The target is acetone carboxylase, possibly a single domain of it: MTAPVCSRAGCRDAATWLVRWRNPRIHSADRRKVWSACDAHVGYLRDYLAARDFPVEVVAYESGVAS

The starting antibody Fv, numbered sequentially along each chain: VH: QVQLVQSGAEVKKPGSSVKVSCKASGGSFRDLSIGWVRQAPGQGLEWVGSVSPYSGTTNYARKFQGRVTITADKSSNIAYMELTSLRFEDTAVYYCARQHNPSGGIVKNDYDDFVDVWGQGTTVTVSS VL: QSALTQPPSASGSPGQSVTISCTGTYNDIGGGASVSWYQQHAGKVPKLMIFEDDERPSGVPDRFSGSKSGNTASLTVSGLQAEDEADYYCSSLDISTRSLVFGGGTKLTVL

A model of the two together, with the target as the first chain:
């Protein structure tokens, strides 16, 4: 099983975090979109979403956790 | 809540230009794009291009590159589409629409773009 | 050129289900781009019915559903009603150009 690659454009590092989020203006409350992030980019990706007032949760990546 | 209101119908001669406006009310464009989609009589929907009002970034369908300019004035909440060197086949209804780009280009492999709120359309007729 | 192929027409009787297909390529649906679906009644503006493959906007009845497998997305309209008679368009992102593309449209007739 292969760890996901960091979602940040141009990054090839293995992800150590999942960034779960939704846009409450268009997504239902049950919708969860997931970005994967390395240590270098998790803060940036979380802050991008938070600046837009989107609900966001950062969790550690573990094999077999969420898509 | 968000409403897009477009400028009125235009009749133009071949070789001239048209500039269509799209005013947004009841919401913010800050994190969204304004897309333009046209529909010739009896034909399907065709994407023309978009602008992100916050960043100013534009993207034009290849067919229109060189002839289209899409702009936005975020202080007035108005977007514009100008199409030059008009031809008879440019006769169409031109819609502006709120285009979602959830990633804003900051992530790879997030290809979830769509449009949701549509303006009423602006009929552009190219006739000699 | 649009890479999204739809049947030009579809039909069903009231109460039946109809499925409209939308087939793309590796540059769009097959590359992981999500699909949206639009309904357009004659002379009206298009309306978003499905986004992100299977999400319904607020106010769209649950008899409209979307799915995607491989290069093909499907819109299913169950419990057909006369008001469902319209043109239906699929749309996806062309990944290489970041341009939205639309299918050619399907005219749904309710018999």
């Amino acid at each position: 099983m292969t760890a996901p690659v960091c979602s940040r454009a141009g990054c090839r590092d293995a992800a150590t975090w999942l960034v779960r989020w939704r846009n409450p203006r268009i997504h239902s409350a049950d919708r969860r979109k997931v970005w994967s992030a390395c240590d270098a980019h998790v803060g940036y990706l979380r802050d991008y979403l938070a600046a837009r007032d989107f609900p966001v949760e950062v969790v550690a990546y573990e094999s077999g956790v969420a898509s | 809540q968000v409403q897009l209101v477009q400028s009125g119908a235009e009749v133009k001669k071949p070789g001239s230009s048209v500039k269509v406006s799209c005013k947004a009310s009841g919401g913010s464009f800050r994190d969204l794009s304004i897309g333009w989609v046209r529909q010739a009589p009896g034909q399907g929907l065709e994407w023309v291009g978009s602008v992100s009002p916050y960043s100013g970034t534009t993207n034009y369908a290849r067919k229109f590159q060189g002839r289209v300019t899409i702009t936005a004035d975020k202080s007035s909440n108005i977007a514009y589409m100008e199409l030059t060197s008009l031809r008879f086949e440019d006769t169409a209804v031109y819609y502006c629409a709120r285009q979602h780009n959830p990633s804003g280009g900051i992530v790879k492999n997030d290809y979830d773009d769509f449009v949701d709120v549509w303006g009423q359309g602006t009929t552009v007729t190219v006739s000699s | 050129q649009s890479a999204l192929t739809q049947p030009p027409s579809a039909s069903g009787s009231p109460g039946q289900s109809v499925t409209i297909s939308c087939t793309g390529t590796y540059n769009d649906i097959g590359g992981g781009a999500s699909v949206s679906w639009y309904q357009q009644h004659a002379g009206k503006v298009p309306k978003l019915m499905i986004f992100e493959d299977d999400e319904r906007p607020s106010g769209v009845p649950d008899r409209f559903s979307g799915s995607k497998s491989g290069n093909t997305a499907s819109l299913t309209v169950s419990g057909l009603q006369a008001e469902d008679e319209a043109d239906y368009y699929c749309s996806s992102l062309d990944i290489s150009t970041r341009s939205l593309v639309f299918g050619g449209g399907t005219k749904l007739t309710v018999l």

Every structure here, and every gain, loss or tie, is computed rather than measured.

## Heavy-chain V107I/D110L

In CDR-H3, V107 rests against target S7 and W35, and D110 forms a salt bridge with target K33. Can both become larger and hydrophobic?

Result: The calculation strongly disfavors this variant and finds no reliable binding geometry. Lost charge pairing or crowding could be responsible.

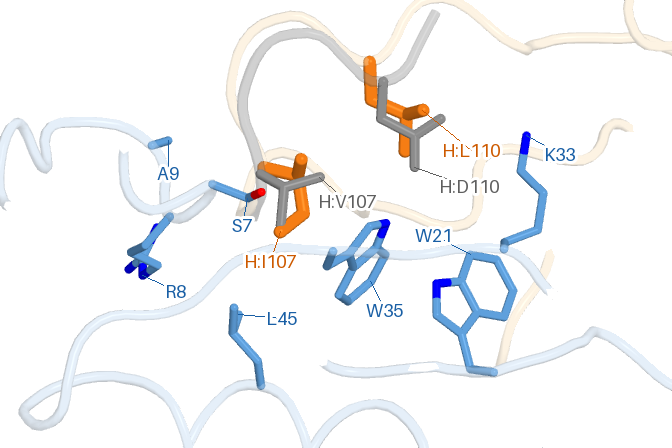
Heavy-chain V107I/D110L near target S7, K33 and W35, with old side chains gray, new ones orange and target residues blue. The close-ups each come from a single predicted structure, whose polar contacts are dashed; the discussion ignores those that don't recur across predictions.

## Heavy-chain V107F, light-chain F51M

V107 touches target S7 and W35, while framework F51 lies against target I26 and H27. What if one gains a ring and the other loses one?

Result: The variant ranks far worse, again without a trustworthy placement. Both variants enlarge V107, suggesting limited room, though neither isolates it.

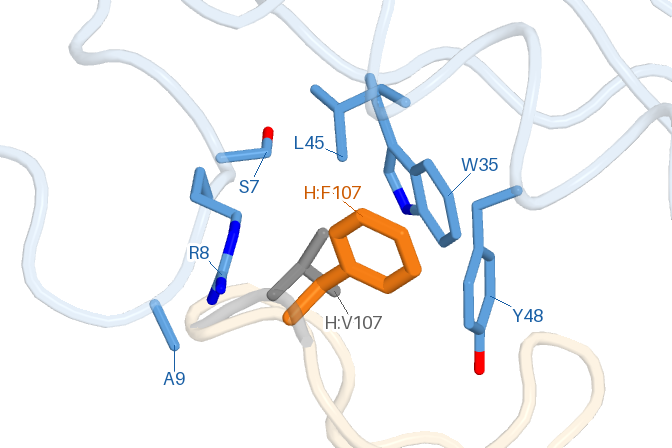
Heavy-chain V107F near target S7 and W35.

## Heavy-chain H100Y/N109P

H100 touches target I26, and N109 has no stable contact. How do tyrosine and proline fare in CDR-H3?

Result: Binding is predicted to diminish sharply, although Y100 keeps I26 and adds target N23. Proline may distort the loop, but the replacements cannot be separated.

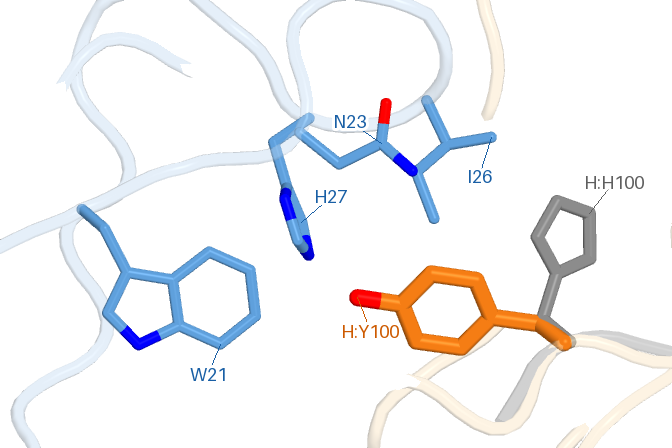
Heavy-chain H100Y near target N23 and I26.

## Heavy-chain D31H/I106N

D31, in CDR-H1, pairs with target R52. I106 nestles among target W35, Y44, L45 and Y48, its backbone bonding to R8 and A9. Can neutral polar residues serve instead?

Result: By the model, this variant is less likely to bind. H31 hydrogen-bonds to target A51's backbone but loses the salt bridge; N106 bonds to Y44 but leaves W35 and L45. The new bonds apparently cannot repay those losses.

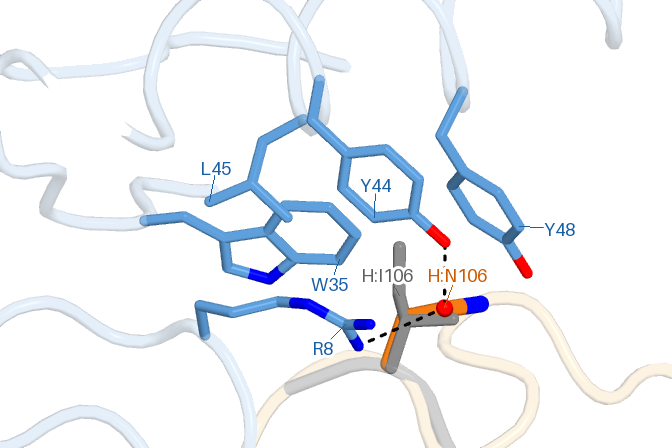
Heavy-chain I106N near target W35, Y44, L45 and Y48.

## Heavy-chain I106L

Would leucine, an isomer of isoleucine, suit the same hydrophobic cluster?

Result: It ranks worse. L106 keeps the backbone bonds and target Y44 and Y48, but loses W35 and L45. Where the side chain branches seems to matter.

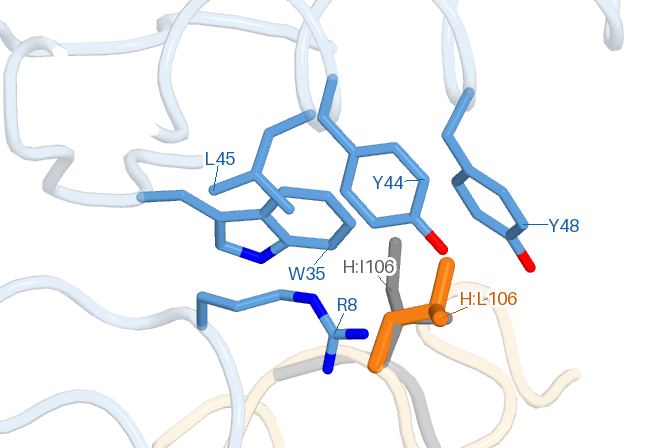
Heavy-chain I106L near target W35, Y44, L45 and Y48.

## Heavy-chain S103Y

The backbone of S103 hydrogen-bonds to target Y48. What does a large ring do here?

Result: It is predicted to boost binding, and S103Y joins the running best. Y103 gives up that bond but meets target W21, W35 and Y48, while heavy-chain I106 slips off W35. Covering this aromatic patch probably outweighs the losses.

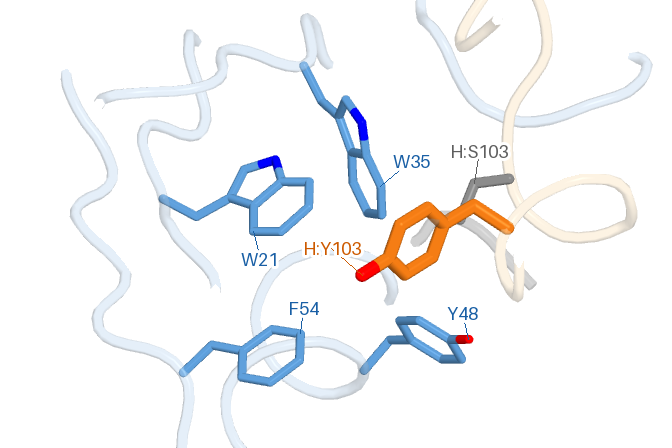
Heavy-chain S103Y near target W21, W35 and Y48.

## Heavy-chain D110G

D110 now pairs with target K33 and hydrogen-bonds to W35. Is its side chain dispensable?

Result: Removing it is predicted to be harmful. G110 makes no lasting contact, and the salt bridges from heavy-chain D112 to K33 and light-chain E52 to target R31 also vanish. D110 may steady a wider charged network.

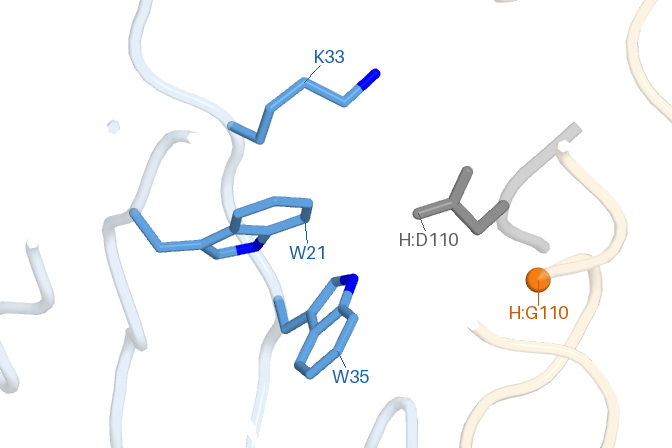
Heavy-chain D110G near target K33 and W35.

## Heavy-chain R98H

R98, at the base of CDR-H3, has no consistent target contact. Does histidine change anything?

Result: The replacement is predicted to be harmless but brings no gain, so it is not kept. H98 likewise stays off the target.

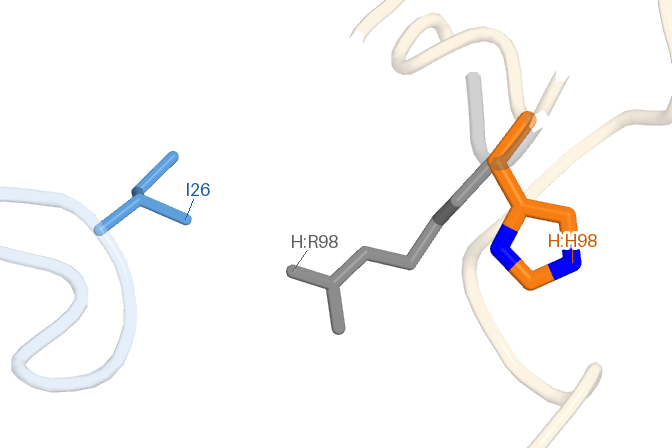
Heavy-chain R98H near target I26.

## Heavy-chain D112K

D112 forms a salt bridge with target K33. What follows from reversing its charge?

Result: The variant is heavily disfavored by the calculation. K112 sits near K33, and light-chain E52 loses its bridge to target R31. Repulsion between the lysines is the likely cause.

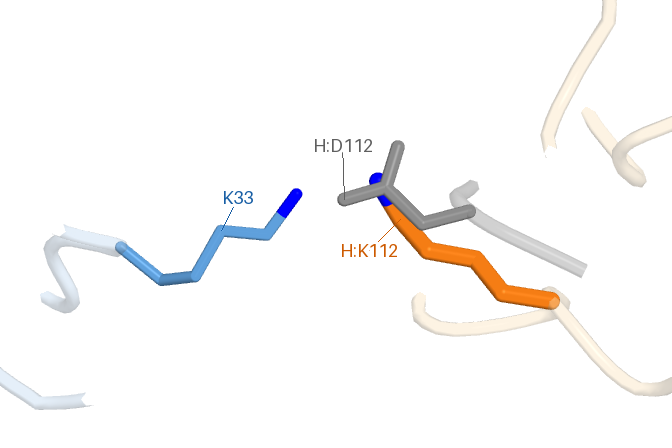
Heavy-chain D112K near target K33.

## Heavy-chain F29S/K108H

F29, in CDR-H1, makes no regular contact. K108 lies against target S7 and bonds to the backbones of S7 and C11. How do serine and histidine compare?

Result: The pair ranks better and enters the running best. H108 keeps those contacts, bonds to target C6's backbone and touches A9. Heavy-chain N109 reaches S7, and target R31 pairs with heavy-chain D112 instead of light-chain E55. The ring may fit this loop more snugly, though S29, still without contacts, could contribute.

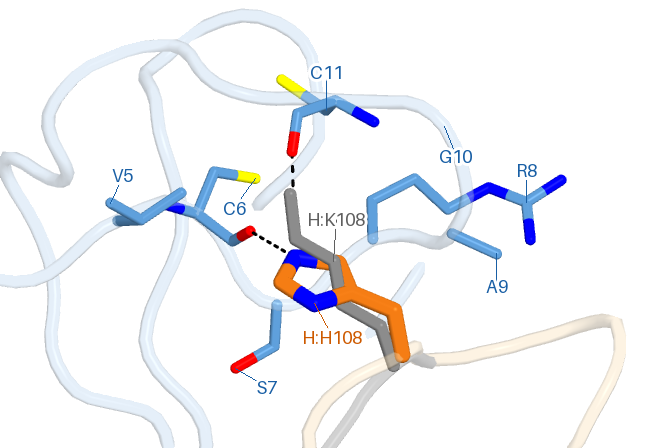
Heavy-chain K108H near target C6, S7, A9 and C11.

## Heavy-chain P53I/G105E

P53, in CDR-H2, has no steady partner, while G105's backbone bonds to target R8. What happens when both grow?

Result: The model finds this variant more likely to bind, and both replacements are carried forward. I53 stays off the target and E105 makes only the same backbone bond, so their contacts do not explain the gain.

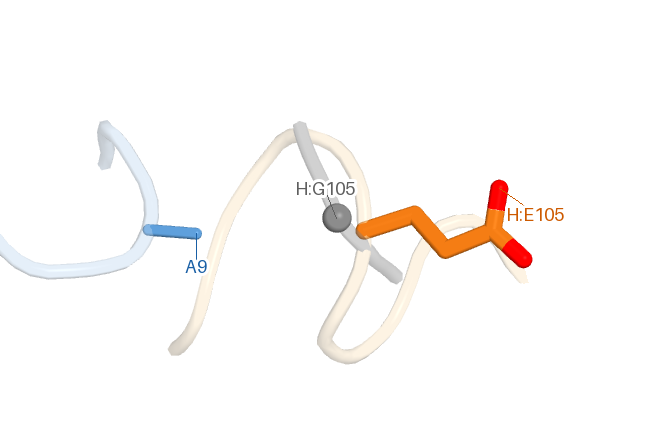
Heavy-chain G105E near target A9.

## Heavy-chain G104A, light-chain F51M

G104 grazes target A9, and F51 lies against target I26 and H27. Are alanine and methionine suitable substitutes?

Result: The calculation disfavors them. M51 keeps both partners, A104 has none, and heavy-chain D112 loses target R31. A flat ring may suit I26 and H27 better, but either replacement could be responsible.

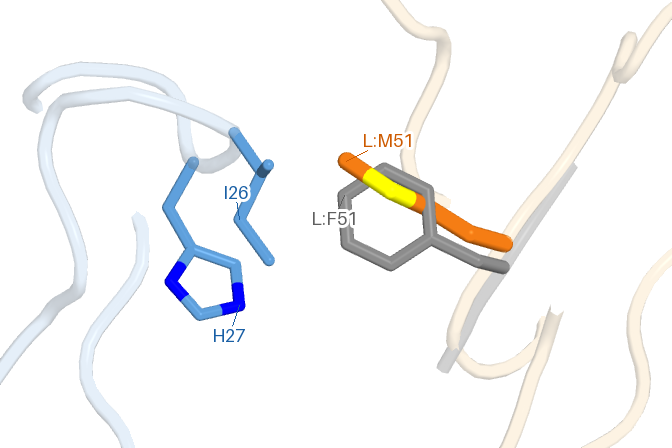
Light-chain F51M near target I26 and H27.

## Heavy-chain S28T

S28, in CDR-H1, does not engage the target. Does an extra methyl group matter?

Result: The variant ranks about the same and is set aside. T28 also lacks contacts, which probably explains the tie.

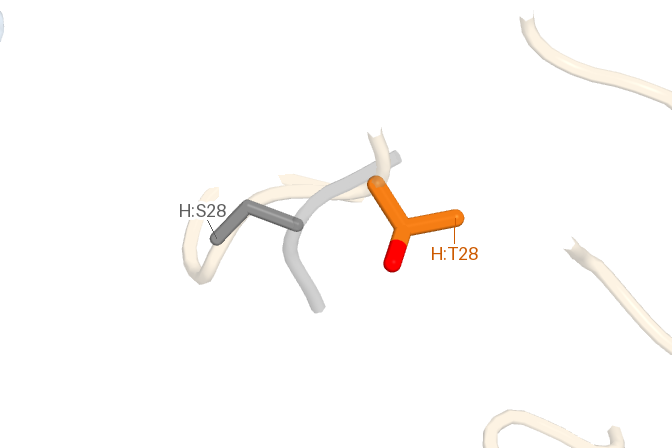
Heavy-chain S28T, with no target residue close enough to draw.

## Heavy-chain H108K

H108 touches target S7 and A9 and bonds to the backbones of C6, S7 and C11. What if lysine returns, with S29 retained?

Result: Predicted binding diminishes. K108 keeps the hydrogen bonds but loses A9, while heavy-chain N109 leaves S7 and D110 loses its bridge to target K33. Histidine itself therefore appears useful, perhaps by positioning its neighbors.

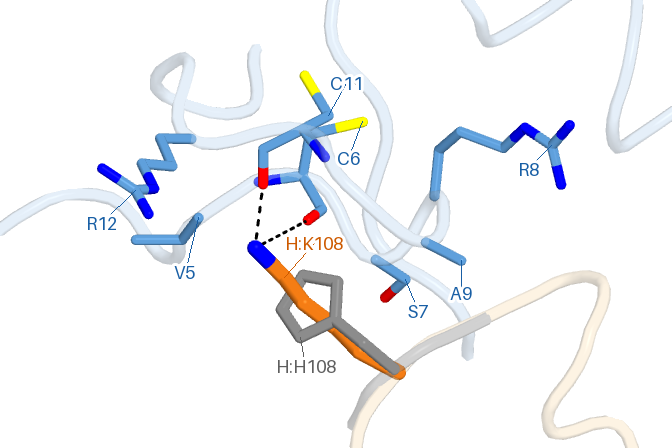
Heavy-chain H108K near target C6, S7, A9 and C11.

## Heavy-chain H100Q/I106L

H100 touches target I26, and I106 now contacts target W35 and Y48. How does leucine fare here alongside glutamine?

Result: The variant ranks worse, although Q100 keeps I26 and L106 adds target Y44 and L45. Leucine has now been disfavored with both fewer and more partners, so lost contacts cannot be the general explanation. Isoleucine may better support the loop's shape, though Q100 clouds this comparison.

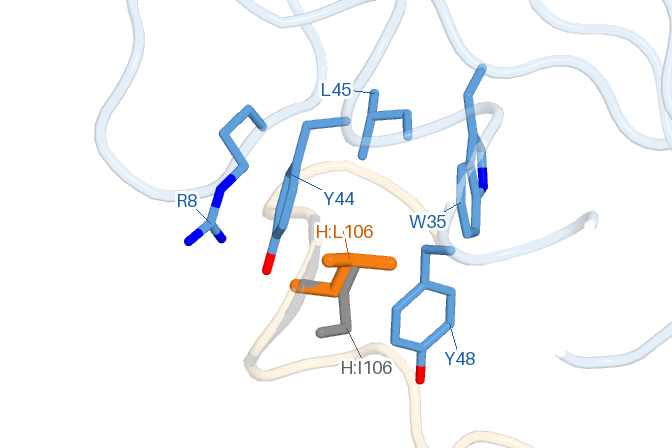
Heavy-chain I106L near target W35, Y44, L45 and Y48.

## Heavy-chain E105G/H108K

E105's backbone bonds to target R8, and H108 lies along the same target loop. What if both revert?

Result: This is predicted to be very harmful. The backbone bonds persist, but K108 loses its packing against target S7 and A9, and light-chain E55 releases target S28. The drop exceeds that of H108K alone, suggesting that E105 contributes, perhaps by limiting flexibility or complementing R8's charge.

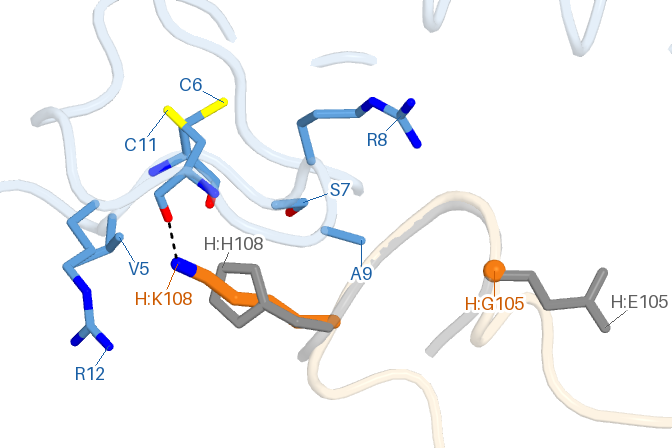
Heavy-chain E105G/H108K near target S7, R8 and A9.

## Heavy-chain G104P

G104 only brushes target A9. Can rigid proline stand in for flexible glycine?

Result: The calculation is essentially indifferent, and glycine stays. P104 brushes A9 too, while light-chain E52 loses its bridge to target K33. The loop apparently accommodates proline here.

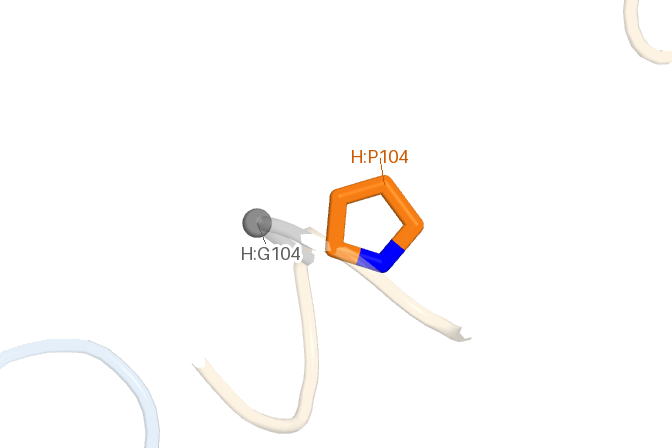
Heavy-chain G104P, with no target residue close enough to draw.

## Heavy-chain D110G/F114H

D110 holds target K33 and W35, while F114 now only skims target I26. What do glycine and histidine do together?

Result: By the model, binding becomes far less likely. G110 loses both partners, H114 still skims I26, and target R31 trades heavy-chain D112 for light-chain D54 and E55. Losing D110 probably explains part of this, as it did harm alone.

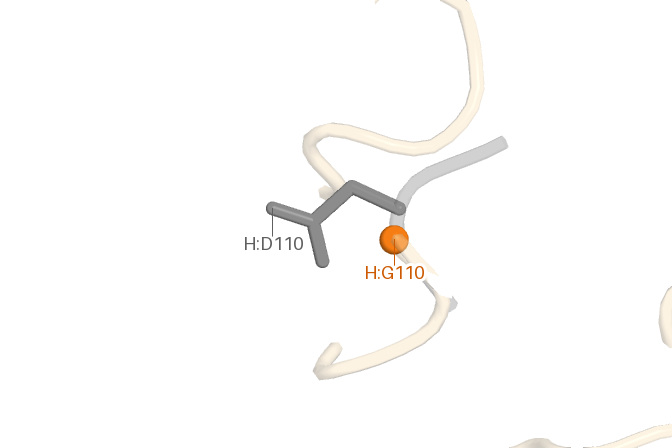
Heavy-chain D110G, with the old binder laid onto the new pose and no target residue close enough to draw.

## What the predictions favor

The overall best design carries heavy-chain F29S/P53I/S103Y/G105E/K108H and ranks far better than the start, with a confidently predicted interface: VH: QVQLVQSGAEVKKPGSSVKVSCKASGGSSRDLSIGWVRQAPGQGLEWVGSVSIYSGTTNYARKFQGRVTITADKSSNIAYMELTSLRFEDTAVYYCARQHNPYGEIVHNDYDDFVDVWGQGTTVTVSS VL: QSALTQPPSASGSPGQSVTISCTGTYNDIGGGASVSWYQQHAGKVPKLMIFEDDERPSGVPDRFSGSKSGNTASLTVSGLQAEDEADYYCSSLDISTRSLVFGGGTKLTVL

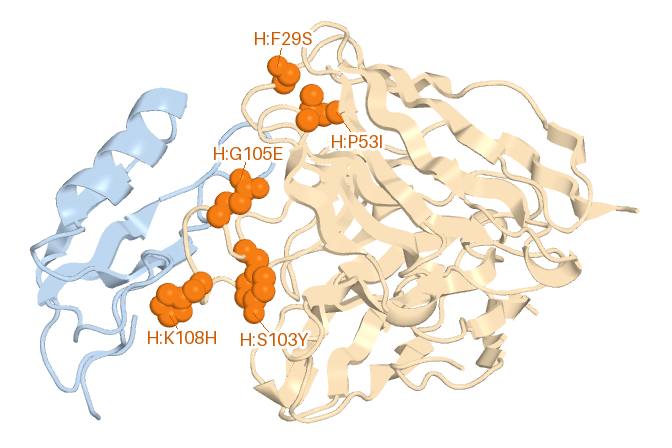
The final complex, with the target pale blue, the binder pale orange and side chains that differ from the start as orange spheres.

The predictions favor a CDR-H3 that follows the target's C6–C11 loop through backbone hydrogen bonds, with histidine at heavy-chain 108 and probably glutamate at 105. Against target W35 and Y48, they prefer isoleucine at heavy-chain 106, with small V107 beside it. Tyrosine is favored at heavy-chain 103, although its aromatic contacts are not steady in the final model.

The target's positive charges call for acids: heavy-chain D110 and D112 and light-chain E52 around K33 and R31, and heavy-chain D31 at R52. Heavy-chain H100 and light-chain F51 cover target I26 and seem worth keeping, though neither was replaced alone.

The calculations most clearly discourage lysine at heavy-chain 112, glycine at 110 and leucine at 106. Extra bulk at 107 and proline at 109 are also suspect, but were tried only in pairs.